An arginine on a surface loop stood out at the binding site, where glutamates and a glutamine of the starting minibinder gathered around it. It belonged to the target, the 5-oxoprolinase subunit PxpB from Alphaproteobacteria.

Target sequence: MRGQELIVSAMGEAALLCETERPLNDADQRRYWAMARAAEAWPGVLEAIPGVNNLLVVYDPAAASAAAVERALREAWTDAVYQASESRLIEVPVIYGGELGMDLHGLAAHAGLSPEEVVRIHSEAEYTVYAVGAVPGFPYMAGLDPRLAWARRDVPRLRLEAGSIIIGGVQAGIMPVTTPSGWHSLGWTPMPFFDAAASPPALLVPGDRVRFTVEELRL

Starting binder, 63 residues: SGDMEEIKRKFWELYEKLERGEITDEEEYELIYLYEMLEQKDKEFQRIGLLVMYLMRKKRRER

Computed backbone of the complex, before any changes:
């Protein structure tokens, strides 16, 4: 059955959202990446944006119908098969704790761990960028140890500094620009993740792997 | 709740400015703040997030 498990919904006047009822999983995420790449070649498609466990496709309604784009998406879902891909590993040096890692002790208390255990668990994991968000260059990463999961703040901070090493819910991230955020900050990195003057301007893309290294502990 | 409805009303006002290409950088900052408050509490806003992303990318490309 071609793409029957895929749920396709209209989003505004000229976009379709793809999702399933399945929880986030690596195989489906890679399927969305493959679908996004395929959609770049379809007539009338303006952009295909993988999210976390979903995919948005924006199209020109003068050049393609919603029905045609939906049919292509369901076929691509069915045809998207195991895909061996090359991925790069990016090592990110982190100053854990201190003024910019202000949530490290709070996370430790929440998790029932020492701050040192939090740093060990966080830095020993390997993360995968599943999606890049609306804040330019913001990576939503899978791979966070469940012991470190912590729901975002109900009320966001008005500013969280560029370079903050963050967690939100079950996801890991890195703040690319200073912006409002409810994510919790464990540390800071001097590496840039967004530079409007660069080509490409965002350092990280879906599929990239990340490992955090301990540059300094400010416990 | 009146406070939540006012937050939603402001979000949609800024979203429409973004959609029309009329949003300022300061208004975009406010849009992000309101989005962060809303998407954790309301499934409607979770679904709109990728469209917000598209529109923000479009704005940056056109500058």
């Amino acid at each position: 059955m071609r793409g029957q498990e895929l749920i396709v919904s209209a989003m505004g006047e000229a976009a379709l959202l793809c999702e399933t009822e399945r929880p986030l999983n690596d195989a489906d995420q890679r399927r969305y990446w493959a679908m996004a790449r395929a959609a770049e070649a379809w007539p009338g498609v303006l952009e295909a944006i993988p999210g976390v466990n979903n995919l948005l496709v924006v199209y020109d309604p003068a050049a393609a119908s919603a029905a045609a784009v939906e049919r292509a998406l369901r076929e691509a879902w069915t045809d998207a098969v195991y895909q061996a891909s090359e991925s790069r590993l990016i090592e990110v040096p982190v100053i854990y704790g201190g003024e910019l890692g202000m949530d490290l002790h709070g996370l430790a208390a929440h998790a029932g761990l020492s701050p040192e255990e939090v740093v060990r668990i966080h830095s020993e994991a390997e993360y995968t960028v599943y999606a890049v968000g609306a804040v330019p260059g913001f990576p939503y990463m899978a791979g966070l140890d469940p012991r470190l999961a912590w729901a975002r703040r109900d009320v966001p901070r008005l500013r969280l500094e560029a370079g903050s090493i963050i967690i939100g819910g079950v996801q890991a991230g890195i703040m690319p620009v200073t912006t409002p955020s409810g994510w919790h900050s464990l540390g800071w990195t001097p590496m840039p993740f967004f530079d409007a003057a660069a080509s490409p301007p965002a350092l990280l893309v879906p599929g990239d792997r990340v490992r955090f290294t301990v540059e300094e502990l400010r416990l | 709740s009146g406070d939540m409805e006012e937050i939603k009303r402001k979000f949609w006002e800024l979203y429409e400015k973004l959609e029309r290409g009329e949003i300022t950088d300061e208004e975009e900052y406010e849009l992000i703040y309101l989005y962060e408050m809303l998407e954790q509490k309301d499934k409607e806003f979770q679904r709109i997030g990728l469209l917000v992303m598209y529109l923000m990318r479009k704005k940056r490309r056109e500058r």

All structures were predicted, and changes in binding were judged by a computed score rather than by experiment.

Binder helix 2 lay along the target loops carrying that arginine, Arg152, and the nearby Pro156 and Pro180. Helix 3 covered a hydrophobic strand surface formed by target Ile49, Leu56 and Val58, and its arginines paired with target Glu19 and Glu47. Each trial modified the best design so far, termed the parent.

## Trial 1: p.Arg60Leu

Predicted affinity increased with p.Arg60Leu, near the end of helix 3. The arginine had hydrogen-bonded to the backbone of target Ala134 and rested on Pro136, whereas the leucine lay against target Phe194. Binder Val52 gained contact with target Ala134, while binder Leu50 and Met53 left target Gly51 and Val132, respectively. A nonpolar side chain probably suited the aromatic patch well enough to offset the lost bond. The substitution was carried forward.

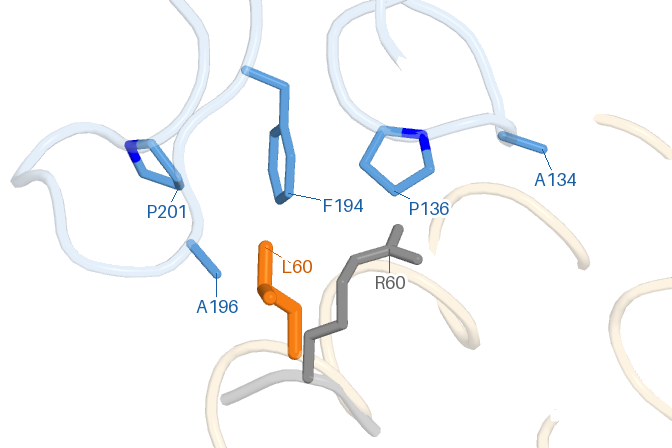
Binder p.Arg60Leu, with the old side chain in gray, the new one in orange and target residues including Ala134, Pro136 and Phe194 in blue. Only one of the repeated predictions is pictured each time, with dashes for its possible hydrogen bonds; the discussion ignores those that don't recur across predictions.

## Trial 2: p.Met56Phe

The helix 3 substitution p.Met56Phe left the modelled interaction essentially unchanged and was not kept. Methionine had only grazed target Ala134, and phenylalanine packed against it more fully. The ring found no other partner, which may explain why its bulk brought no benefit.

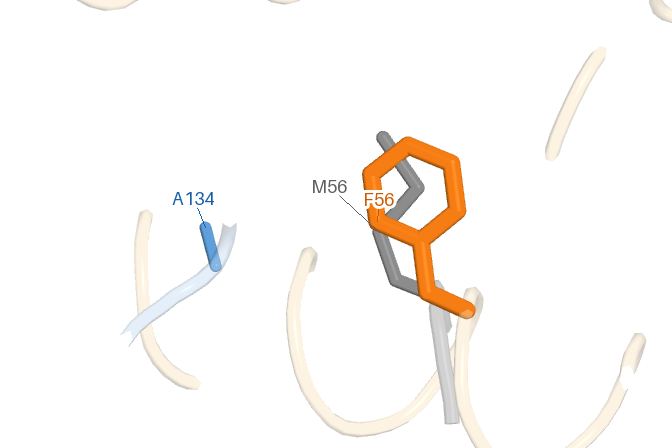
Binder p.Met56Phe beside target Ala134.

## Trial 3: p.Glu39Met

With p.Glu39Met in helix 2, the design was inferior by the score, and the parent was retained. Glutamate had formed a salt bridge with target Arg152, but the uncharged methionine found no stable partner. The binder shifted: its Tyr29 and Tyr33 lost interactions with target Leu158, and its Ile32 left target Val135. New contacts with target Ser9, Gly51 and Ala134 did not compensate, suggesting that the charge pair helped to position helix 2.

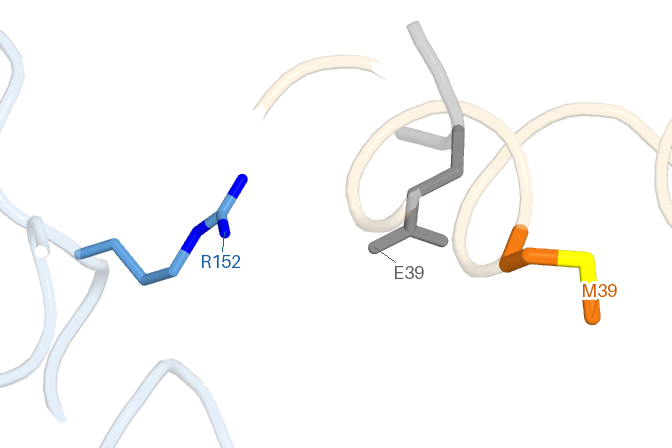
Binder p.Glu39Met with target Arg152.

## Trial 4: p.Ile32Met and p.Met53Phe

Combining p.Ile32Met in helix 2 with p.Met53Phe in helix 3 weakened the modelled interaction, and both were discarded. Binder Ile32 had packed against target Val135, while methionine merely brushed Val135 and Thr179. Binder Phe53 kept the contacts with target Gly133 and Ala134 but lost Ile49, and binder Arg57 lost its hydrogen bond to the target Val132 backbone. Poorer fit at either position could have been responsible.

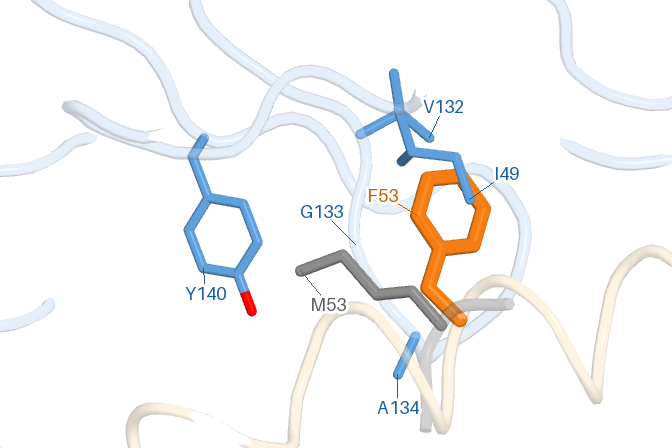
Binder p.Met53Phe among target Ile49, Val132, Gly133 and Ala134.

## Trial 5: p.Lys41Arg and p.Met53Ala

The pair p.Lys41Arg and p.Met53Ala was superior by the score and became the parent. On helix 2, the lysine's salt bridge to target Asp154 gave way to a hydrogen bond between arginine and that residue's backbone. Binder Ala53 touched target Ala134 without reaching Ile49 or Gly133, and binder Leu50 regained target Gly51. A long side chain thus appeared dispensable at position 53, although neither substitution could be credited alone.

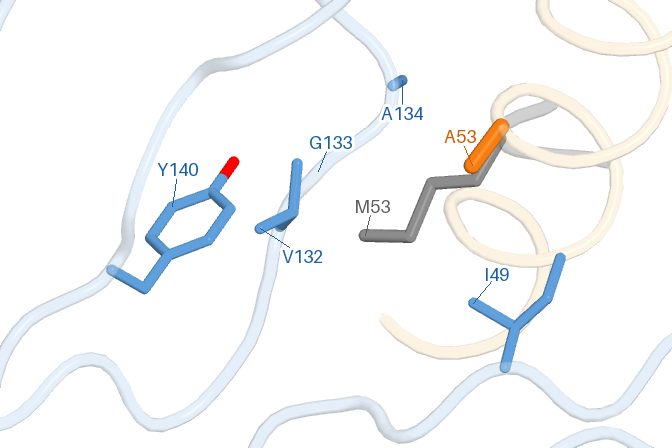
Binder p.Met53Ala with target Ile49, Gly133, Ala134 and Tyr140.

## Trial 6: p.Tyr54Glu

Introducing p.Tyr54Glu into helix 3 sharply decreased predicted affinity, so the parent stood. Tyrosine had lain across target Glu47, Ile49 and Val58. The variant could not be placed reliably on the target, leaving its contacts unknown. Plausibly, it both uncovered a hydrophobic surface and brought a repelling negative charge toward Glu47.

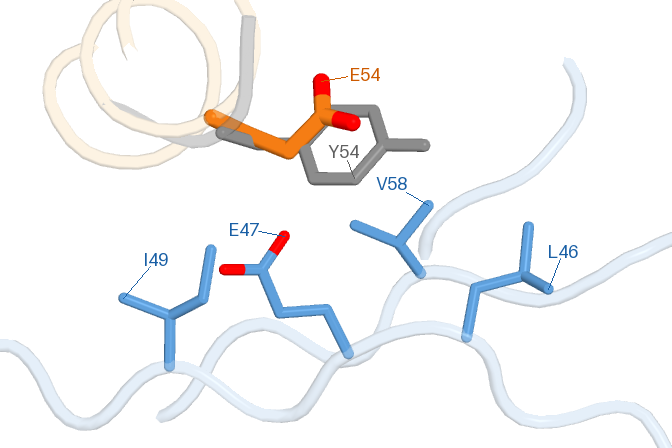
Binder p.Tyr54Glu with target Glu47, Ile49 and Val58.

## Trial 7: p.Tyr29Lys and p.Gln40Met

Together, p.Tyr29Lys and p.Gln40Met in helix 2 were on a par with the parent by the score and were not adopted. Tyrosine had hydrogen-bonded to the target Leu158 backbone and packed against Leu158, Thr179 and Pro180. Lysine retained only Pro180 and sat near the like charge of target Arg159. Binder Met40 still touched target Arg152 but replaced glutamine's hydrogen bond to the Arg153 backbone with packing. Binder Glu36 also lost its salt bridge to target Arg152 and its contact with Pro156. These losses either mattered little or were masked by a benefit from methionine.

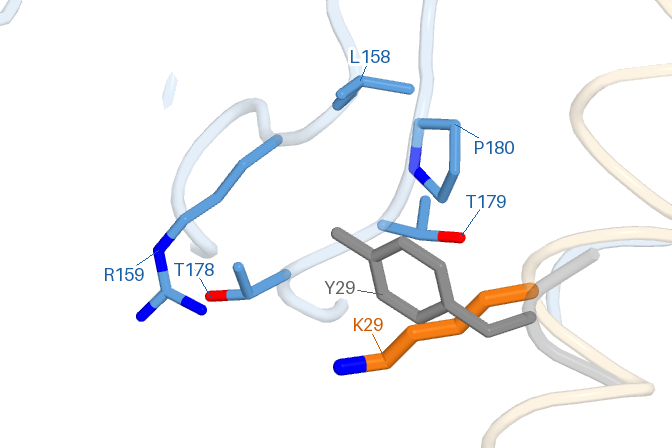
Binder p.Tyr29Lys near target Leu158, Arg159, Thr179 and Pro180.

## Trial 8: p.Tyr54Asn

After p.Tyr54Asn, the modelled interaction became weaker, and tyrosine was kept. Asparagine still reached target Ile49 and Val58 but no longer touched Glu47. A small polar amide probably covered this largely nonpolar surface less well than the ring, even without an unfavorable charge.

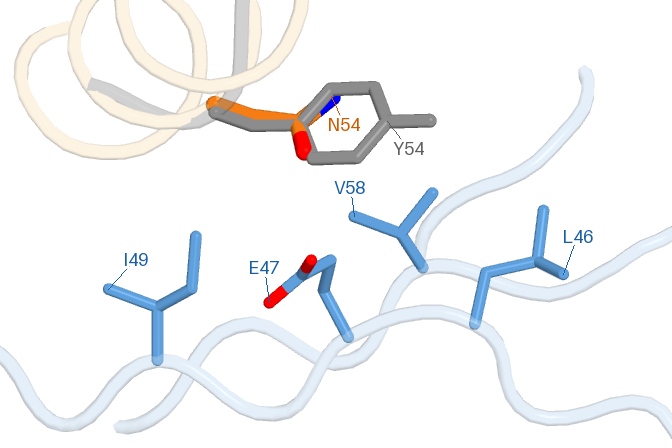
Binder p.Tyr54Asn facing target Glu47, Ile49 and Val58.

## Trial 9: p.Gln40Val

The substitution p.Gln40Val increased predicted affinity and was incorporated into the parent. Like glutamine, valine packed against target Arg152, but it could not hydrogen-bond to the Arg153 backbone. A compact hydrophobic group may have suited the aliphatic stem of Arg152, although no new contact appeared that would explain the gain.

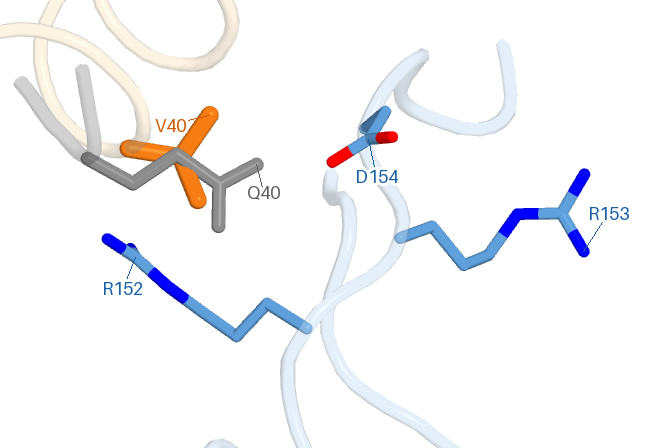
Binder p.Gln40Val beside target Arg152, Arg153 and Asp154.

## Trial 10: p.Leu60Ile

Exchanging isomers through p.Leu60Ile made no appreciable difference to predicted affinity, and leucine stayed. In this parent it contacted target Pro136 and Phe194; isoleucine kept both and added Pro201. The patch seemed to accept either branched hydrophobic side chain.

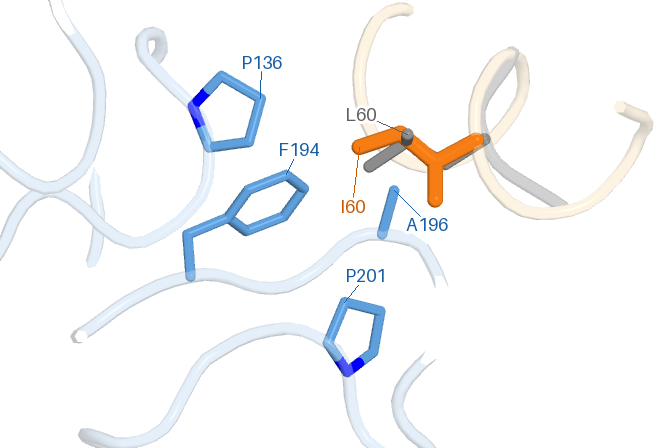
Binder p.Leu60Ile among target Pro136, Phe194 and Pro201.

## Trial 11: p.Glu39Met

Applied to the parent that now carried Val40, p.Glu39Met made the modelled interaction much weaker and was rejected. The salt bridge to target Arg152 again disappeared, with no lasting contact in its place. Binder Tyr29 and Glu36 lost their hydrogen bonds to the backbone of target Leu158 and Gly182, respectively, and binder Arg47 left target Leu17. As in trial 3, the disruption spread along helix 2, consistent with an anchoring role for Glu39.

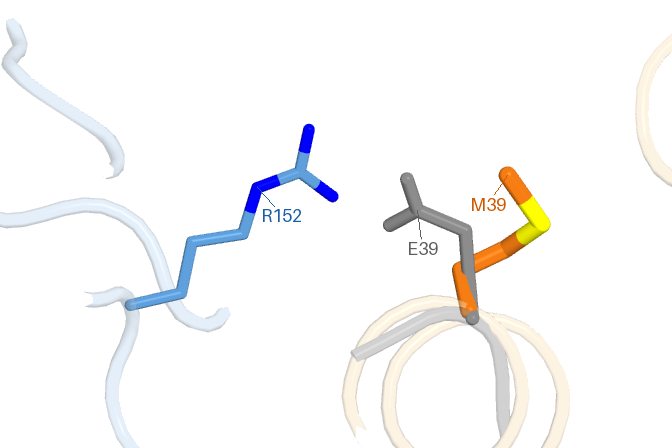
Binder p.Glu39Met opposite target Arg152.

## Trial 12: p.Arg57His

The helix 3 variant p.Arg57His was far inferior by the score and was dropped. Arginine had formed a salt bridge with target Glu47, leaned on Ile49 and hydrogen-bonded to the Val132 backbone. Histidine touched only target Ala134. Binder Ile32, Glu36 and Val52 lost interactions too, although binder Arg47 gained a hydrogen bond to target Ser9. Histidine, shorter and mostly neutral, presumably lacked both the reach and the charge needed here.

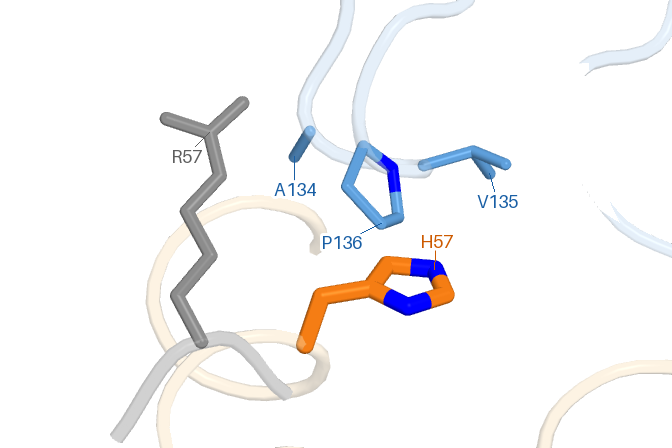
Binder p.Arg57His with target Ala134, Val135 and Pro136, the old binder superimposed on the new pose.

## Trial 13: p.Arg61Phe

With p.Arg61Phe at the end of helix 3, predicted affinity decreased steeply, and the parent was retained. The arginine's salt bridge to target Glu47 was lost, and phenylalanine made no consistent contact. Binder Arg57 also came away from target Ile49, while added contacts with target Ser9 and Ala134 did not make up the deficit. Unlike its neighbor at position 60, this arginine was apparently needed for its charge.

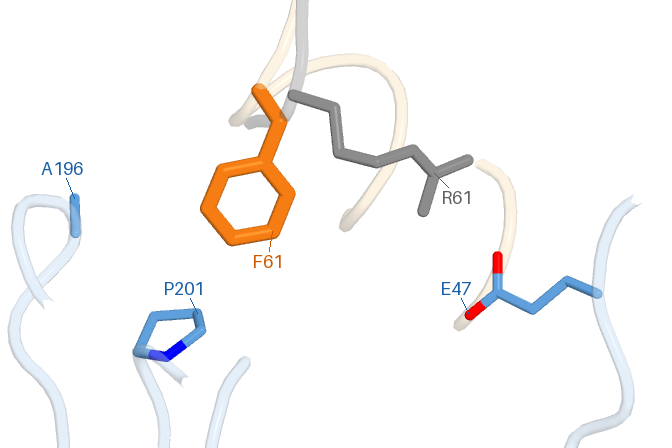
Binder p.Arg61Phe with target Glu47, Ala196 and Pro201.

## Trial 14: p.Tyr35Leu and p.Val40Gln

Pairing p.Tyr35Leu with the reversion p.Val40Gln, both in helix 2, left predicted affinity about level, and neither was kept. Tyrosine and leucine alike only skimmed target Ala134. Glutamine stayed against target Arg152 and restored the hydrogen bond to the Arg153 backbone. Binder Ala53 and Met56 gained contacts with target Ala134 and Pro136, respectively, while binder Arg57 left target Ile49. Given trial 9, leucine may have offset a cost of the reversion, but it was not tested alone.

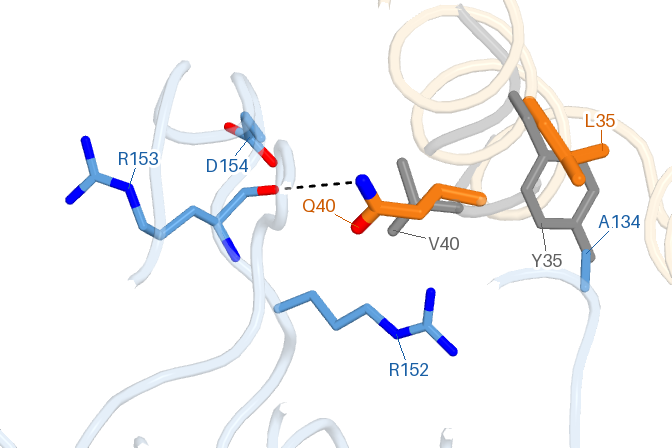
Binder p.Val40Gln and p.Tyr35Leu with target Ala134, Arg152 and Arg153.

## Trial 15: p.Tyr54Arg

The substitution p.Tyr54Arg greatly weakened the modelled interaction and was discarded. Arginine preserved the contacts with target Ile49 and Val58 but lost Glu47, forming no salt bridge despite its opposite charge. Binder Val40 parted from target Arg152, while binder Ala53 met target Ala134. Acidic, neutral polar and basic replacements had all fared worse, pointing to the broad aromatic ring as the useful feature.

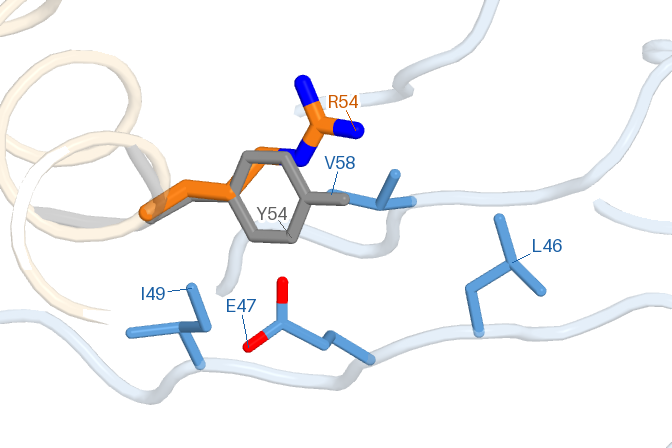
Binder p.Tyr54Arg over target Glu47, Ile49 and Val58.

## Final design and target preferences

The best design emerged from trial 9. It carried p.Gln40Val, p.Lys41Arg, p.Met53Ala and p.Arg60Leu, was far superior to the start by the score, and had a confidently predicted interface.

Final sequence: SGDMEEIKRKFWELYEKLERGEITDEEEYELIYLYEMLEVRDKEFQRIGLLVAYLMRKKLRER

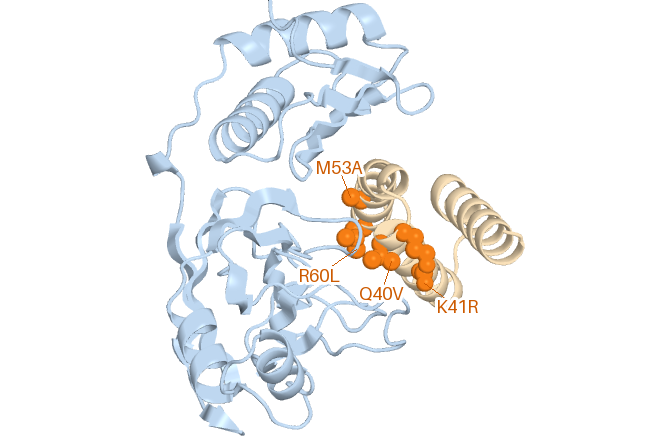
The final complex, with the target in pale blue, the binder in pale orange and side chains that differed from the start as orange spheres.

The predictions favored a binder anchored by complementary charges: Glu39 against target Arg152, and Arg57 and Arg61 against target Glu47, with Arg57 long enough to reach the target Val132 backbone as well. They also favored aromatic Tyr54 over target Ile49 and Val58, leucine or isoleucine at position 60 beside target Pro136 and Phe194, and, less certainly, valine at position 40. Binder Arg41 and Ala53 were supported only as a pair.

Binder Tyr29, Ile32, Tyr33, Glu36 and Met37 lined the target loops, and binder Arg47, Leu50 and Leu51 met the strand surface, but none was substituted alone. Extra bulk at position 56 brought no predicted gain. The changes to avoid, according to the predictions, were removing the charge at positions 39, 57 or 61 and replacing Tyr54 with a small polar or charged side chain.